# A nanobody against a DUF6973 domain-containing protein from Flavobacteriaceae

Target: MQHLPFILPTYRATKSCMIVSTANFGRAHYKNGPANAFRHAYWNYAIAKACEKYSTNTKKIVSWTKDITDWHEFAFPNRELAKVMDCHNNLVGLVTYQEQSFSTSEEAINYFLELAENSVKIKHSNETKNLKYSLVHITASDER

Starting nanobody, numbered sequentially: EVQLVESGGGLVQAGGSLRLSCVASGIIVSKTVIAWYRQPPGNERDWVATITRHRIDYADSVKGRFTVSRDNAKNTLYLQMNSLEPEDTATYYCWDGKNDIWGQGTLVTVSS

Modelled complex:
Amino acid sequence: MQHLPFILPTYRATKSCMIVSTANFGRAHYKNGPANAFRHAYWNYAIAKACEKYSTNTKKIVSWTKDITDWHEFAFPNRELAKVMDCHNNLVGLVTYQEQSFSTSEEAINYFLELAENSVKIKHSNETKNLKYSLVHITASDER
Amino acid sequence: EVQLVESGGGLVQAGGSLRLSCVASGIIVSKTVIAWYRQPPGNERDWVATITRHRIDYADSVKGRFTVSRDNAKNTLYLQMNSLEPEDTATYYCWDGKNDIWGQGTLVTVSS
């Protein structure tokens, strides 16, 4: 199977992403706020980075990562705006993987933490198209 | 409170240049998401450029002609507009994406 080598690093990166997200945000990353934006972006970055152990083909790694995270958004239906938010933040993570270099995982985590701190609240699906390098969210902390 | 004040608009002939300023208070320009938008007369706001701490992104219609920069000491964002065309005529706004705050706008008129 051509994608079998990517299954294990995808699983490990997903678990690591959940641990990192909980360590930084507690349970807030399960809501639709900035913490969730961090989790989605870092998740895509971490999967793609972990797959580098098994392939030097960046295009295959990005395609695999996008397929897996898109499938997740399809398999777990949500309100349209939340789906747009999650797909956008997934894409920011992939764009970061393709365009940025970090010396350590800690540097990457800190980069995404800063993006989450400055994430943009959206109210409509069309508001993400001009935010290629920014994370987005839909719930303020007072909405719980 | 966050406030954004644009200035530098005016009348300029096609092919000319202008530099717009957006002076910010209540935020740190170098650490946030700020964008330039413009509203042509009688039309909706169009995106021009977004600047974050790390990256700048431009609308295709202004790439190569417009440049965003900032002066951290003055907490000010700039939009340098070169090779201006009549289609660039609009009121230009800066926008704080984190807090959803708009400036008052500055009018740019490009005459042929």

All structures and binding effects described here were computed, and none should be taken as a laboratory result.

## The CDR2 loop and its acidic partners

Val33Pro+Arg55Phe was far inferior by the score to the template (the best design so far, initially the starting nanobody). The binder's Val33, in CDR1, had rested against target Val120, while Arg55, in CDR2, had formed a salt bridge with target Glu99 and a hydrogen bond with target Tyr133. Phenylalanine could supply neither bond, and the variant could not be placed reliably.

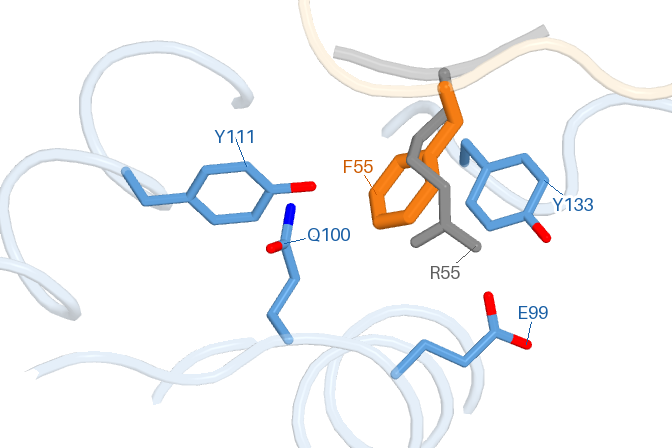
Arg55Phe near target Glu99 and Tyr133, with the old side chain in gray, the new one in orange and target residues in blue. In every panel, a dashed line is a polar contact in that particular model; the discussion ignores those that don't recur across predictions.

Asp57Glu+Asp100Gly was predicted to diminish binding. The binder's Asp57 had lain against target Tyr133, whereas its Asp100, in CDR3, had no steady partner. The longer glutamate may have fitted poorly beside the tyrosine, but the binding mode was uncertain and neither substitution was isolated.

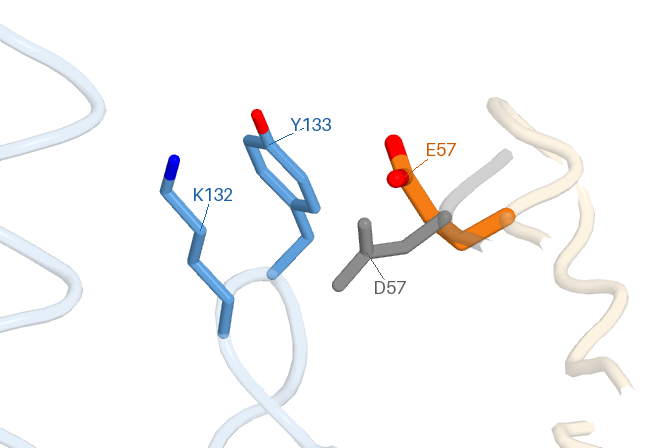
Asp57Glu beside target Lys132 and Tyr133.

## Position 33 and the central contacts

Val33Pro alone had a strongly negative predicted effect. The contact with target Val120 gave way to an unresolved interface. Proline restricts the backbone and lacks an amide hydrogen, changes that this template apparently accommodated poorly.

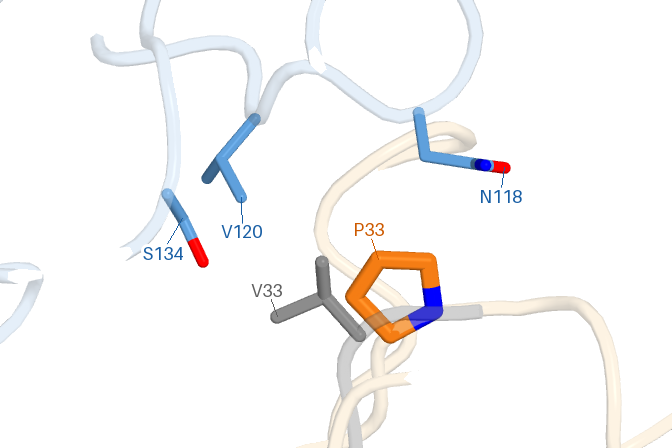
Val33Pro near target Asn118, Val120 and Ser134.

Thr32His+Arg55Ile was predicted to destabilize the complex greatly. The binder's Thr32 had only grazed target Asn118, so the more obvious loss was Arg55, since isoleucine could not pair with target Glu99. With no dependable model of the complex, a penalty from the larger histidine also remained possible.

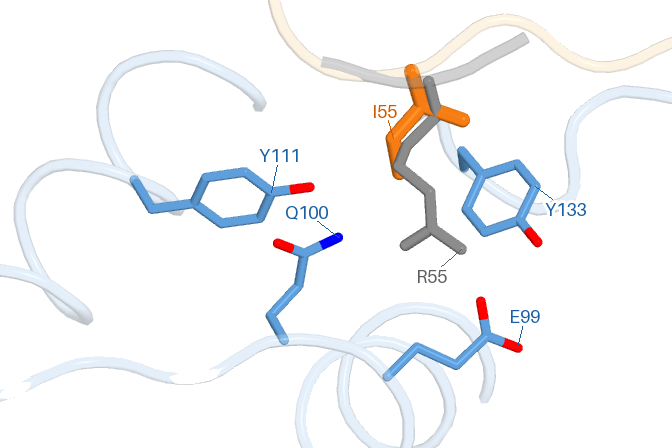
Arg55Ile near target Glu99 and Tyr133.

For Thr50Gly+Gly97Asp, the predicted effect was large and negative. Glycine removed the hydroxyl of the binder's Thr50, which had hydrogen-bonded to the backbone of target Asn130. Aspartate added bulk and charge where Gly97, in CDR3, had skimmed target Val120 and Lys121. Either change could explain why no clear orientation emerged.

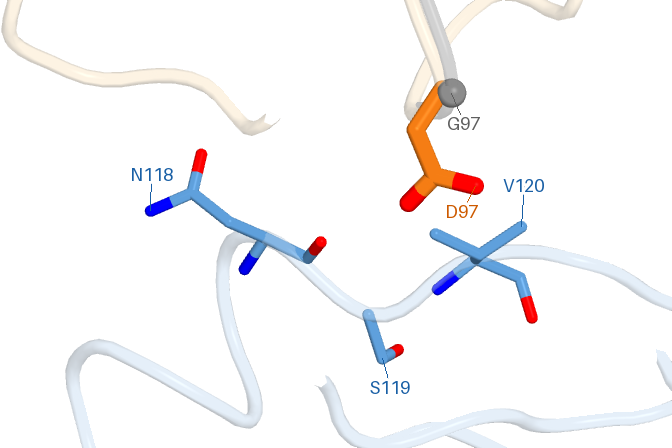
Gly97Asp laid onto the template's pose, near target Asn118, Ser119 and Val120.

Val33Trp was predicted to diminish binding sharply. The small valine had met target Val120 in a hydrophobic contact, and the indole ring was probably too large for that space. No trustworthy arrangement of the partners was found.

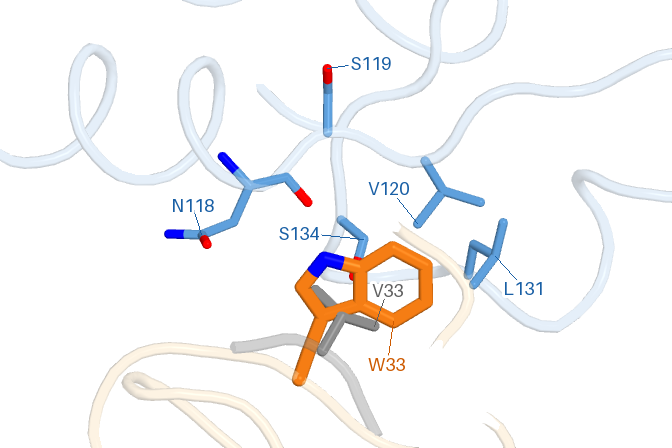
Val33Trp laid onto the template's pose, near target Val120, Leu131 and Ser134.

## The basic residues of CDR2 and their neighbors

Arg53Lys+Arg55Tyr was inferior by the score. The two binder arginines had formed salt bridges with target Glu114 and Glu99, respectively. Lysine preserved the charge at 53, but tyrosine removed it at 55, a plausible cost that the uncertain pose could not confirm.

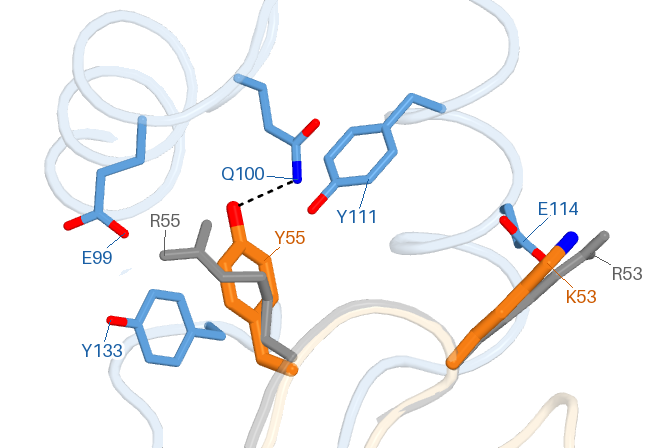
Arg53Lys+Arg55Tyr near target Glu99, Glu114 and Tyr133.

Arg55Lys+Gly97Ser was predicted to stabilize the complex and became the template. The binder's Lys55 kept the salt bridge with target Glu99 and still leaned on target Tyr133, though without arginine's hydrogen bond. Ser97 made fuller contact with target Val120 than glycine had. Elsewhere, the binder's Trp95 lost contact with Val120, and its Lys31 and Lys98 lost hydrogen bonds to target Asn118 and Glu117, respectively. These contacts did not readily explain the gain, but they suggested that lysine could meet the need for charge at 55.

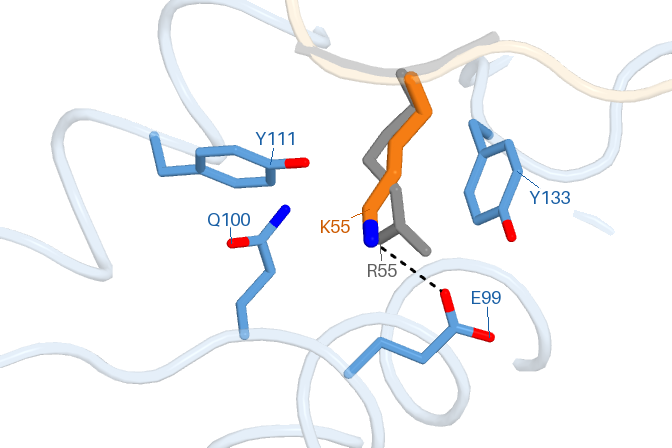
Arg55Lys near target Glu99 and Tyr133.

Thr52Val+Lys55Phe was far inferior to this new template by the score. The binder's Thr52 and Lys55 had both touched target Tyr133. Valine retained roughly the shape of threonine, whereas phenylalanine abolished the ion pair with target Glu99. That loss was the likelier cause, although the variant's position remained undefined.

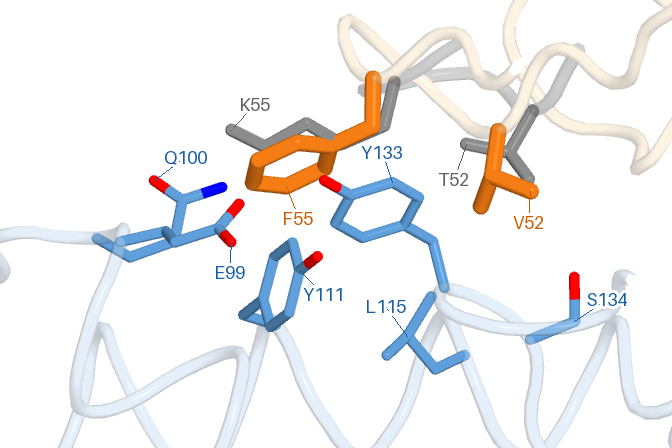
Thr52Val+Lys55Phe near target Glu99, Leu115 and Tyr133.

Val33Ile+Thr50Ser was predicted to destabilize the complex severely, despite its conservative chemistry. Isoleucine added a carbon where the binder met target Val120, and serine removed one from the residue bonded to the backbone of target Asn130. No convincing complex was obtained, hinting that at least one site was sensitive to exact shape.

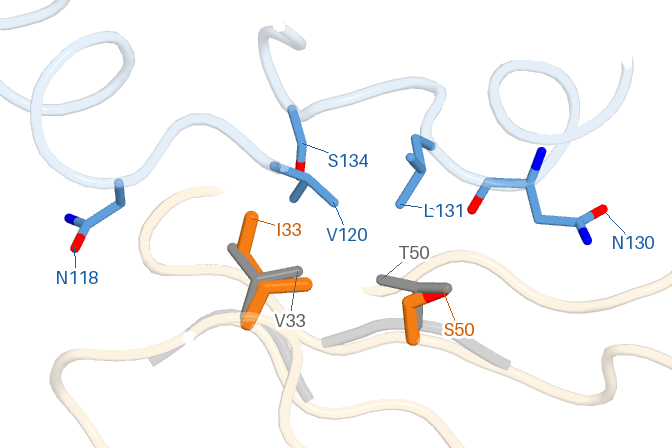
Val33Ile+Thr50Ser laid onto the template's pose, near target Val120 and Asn130.

The predicted effect of Arg53Lys+Lys55Phe was strongly negative. The binder's partner for target Glu114 became shorter, and its partner for target Glu99 lost its charge. The pose was again unreliable, as with every uncharged residue tried at 55.

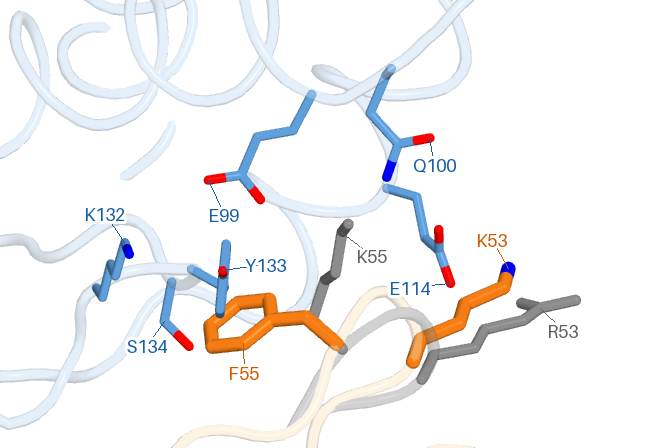
Arg53Lys+Lys55Phe laid onto the template's pose, near target Glu99, Glu114 and Tyr133.

Arg53Lys+His54Pro was predicted to diminish binding greatly and gave no settled interface. The binder's His54 had touched target Tyr111 and hydrogen-bonded to target Glu114, the partner of Arg53. Proline could not make that bond and may have distorted the loop. Lys53 had appeared only alongside other substitutions, so its own cost was unknown.

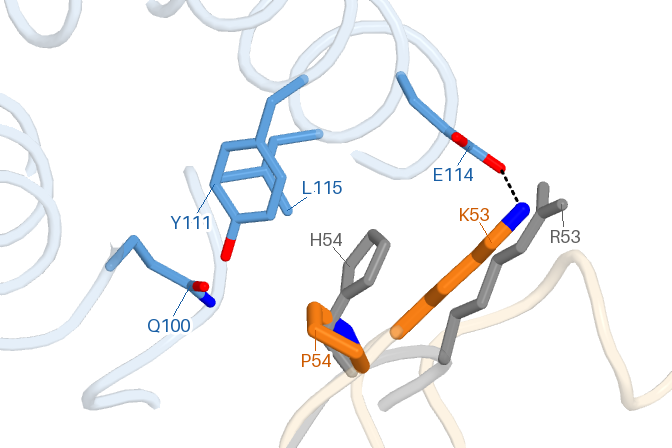
Arg53Lys+His54Pro near target Tyr111 and Glu114.

## The surface around target Asn118 and Val120

Val33Pro+Thr52Val was superior by the score and was carried forward as the template. The binder's Pro33 lay against target Asn118, where valine had met Val120, and Val52 kept the contact with target Tyr133. The binder's Lys31 regained its backbone hydrogen bond to Asn118, and Arg53 reached target Tyr111. His54 exchanged its contacts with Tyr111 and Glu114 for a hydrogen bond to target Gln100, while Thr50 lost its bond to target Asn130.

Proline had fared badly on the starting nanobody, so its value evidently depended on context. Val52, the Lys55 and Ser97 already present, or some combination may have made the difference.

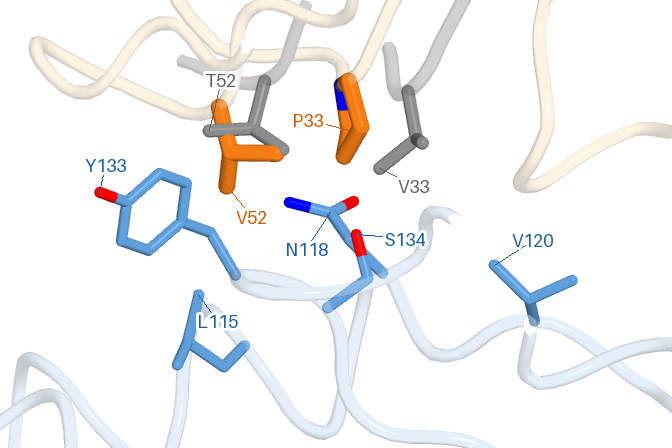
Val33Pro+Thr52Val near target Asn118, Val120 and Tyr133.

Pro33Glu+Lys98Leu had a large negative predicted effect. In the template, the binder's Lys98 had formed a salt bridge with target Glu117, and both it and Pro33 had touched target Asn118. Leucine removed that ion pair, while glutamate brought a negative charge near hydrophobic target Val120. Either could have been costly, and the model did not resolve how the variant sat.

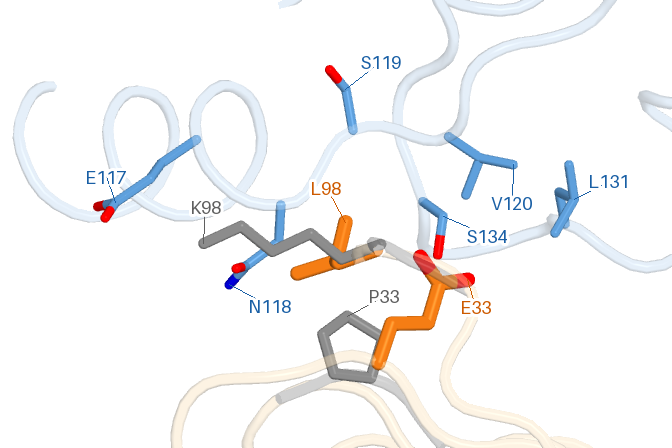
Pro33Glu+Lys98Leu laid onto the template's pose, near target Glu117, Asn118 and Val120.

Ser97Gly, a return to the starting residue, was predicted to boost binding greatly and was retained. Both serine and glycine only brushed target Val120 in this background, and the gains appeared elsewhere. The binder's Lys31 formed a salt bridge with target Glu114, and Pro33 reached Val120. Glycine's small size or backbone freedom may have let the loops settle more closely. The result also suggested, without proving, that Lys55 had driven the earlier gain from Arg55Lys+Gly97Ser.

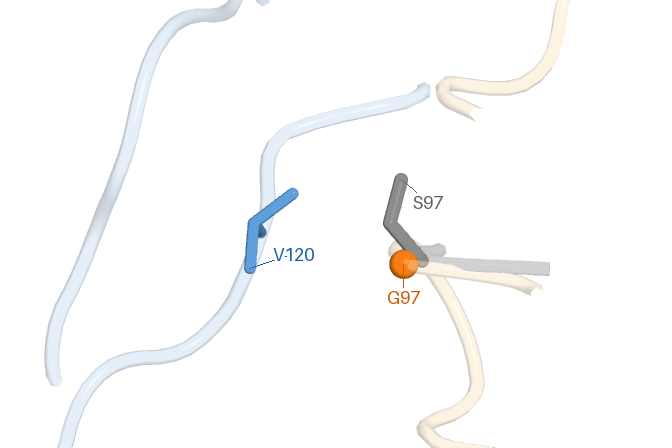
Ser97Gly beside target Val120.

## The assembled interface

The best design carried Val33Pro+Thr52Val+Arg55Lys. It was far superior to the starting nanobody by the score, and its interface was modelled with confidence.

Final nanobody: EVQLVESGGGLVQAGGSLRLSCVASGIIVSKTPIAWYRQPPGNERDWVATIVRHKIDYADSVKGRFTVSRDNAKNTLYLQMNSLEPEDTATYYCWDGKNDIWGQGTLVTVSS

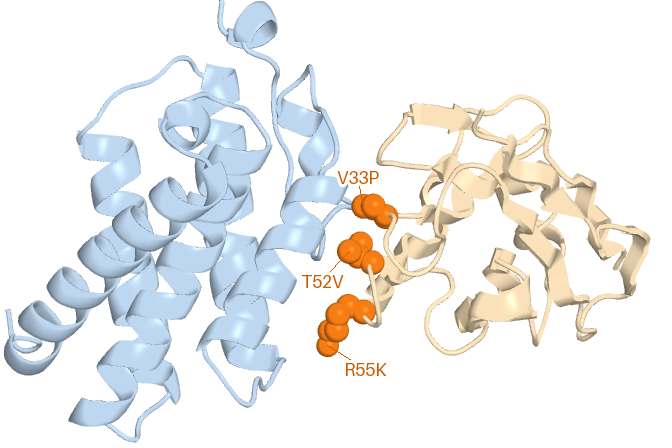
The final complex, with the target in pale blue, the binder in pale orange and the side chains that differ from the start as orange spheres.

The predictions favored positive charges facing the target's glutamates: binder Lys55 at Glu99, and Arg53 and Lys31 at Glu114. Between these sites, the binder's His54 hydrogen-bonded to target Gln100 and touched Tyr111.

They also favored compact side chains at the center. The binder's Pro33 met target Asn118, Val120 and Ser134, and Val52 met target Tyr133 and Ser134, although these two substitutions helped only when tried as a pair. Glycine was preferred at binder position 97. Around them, the binder's Thr50 bonded to the backbone of target Asn130, Trp47 touched the same residue, and Trp95 covered target Val120 and Leu131. The binder's Asp57 rested against target Lys132 and Tyr133, and its Lys98 hydrogen-bonded to target Asn118.

The features most clearly disfavored in the binder were an uncharged residue at 55, a bulky one at 33 and, in the final background, even a serine at 97. Variants that replaced Thr50, Arg53, His54, Asp57 or Lys98 also lost ground, though always with a second substitution that may have shared the responsibility.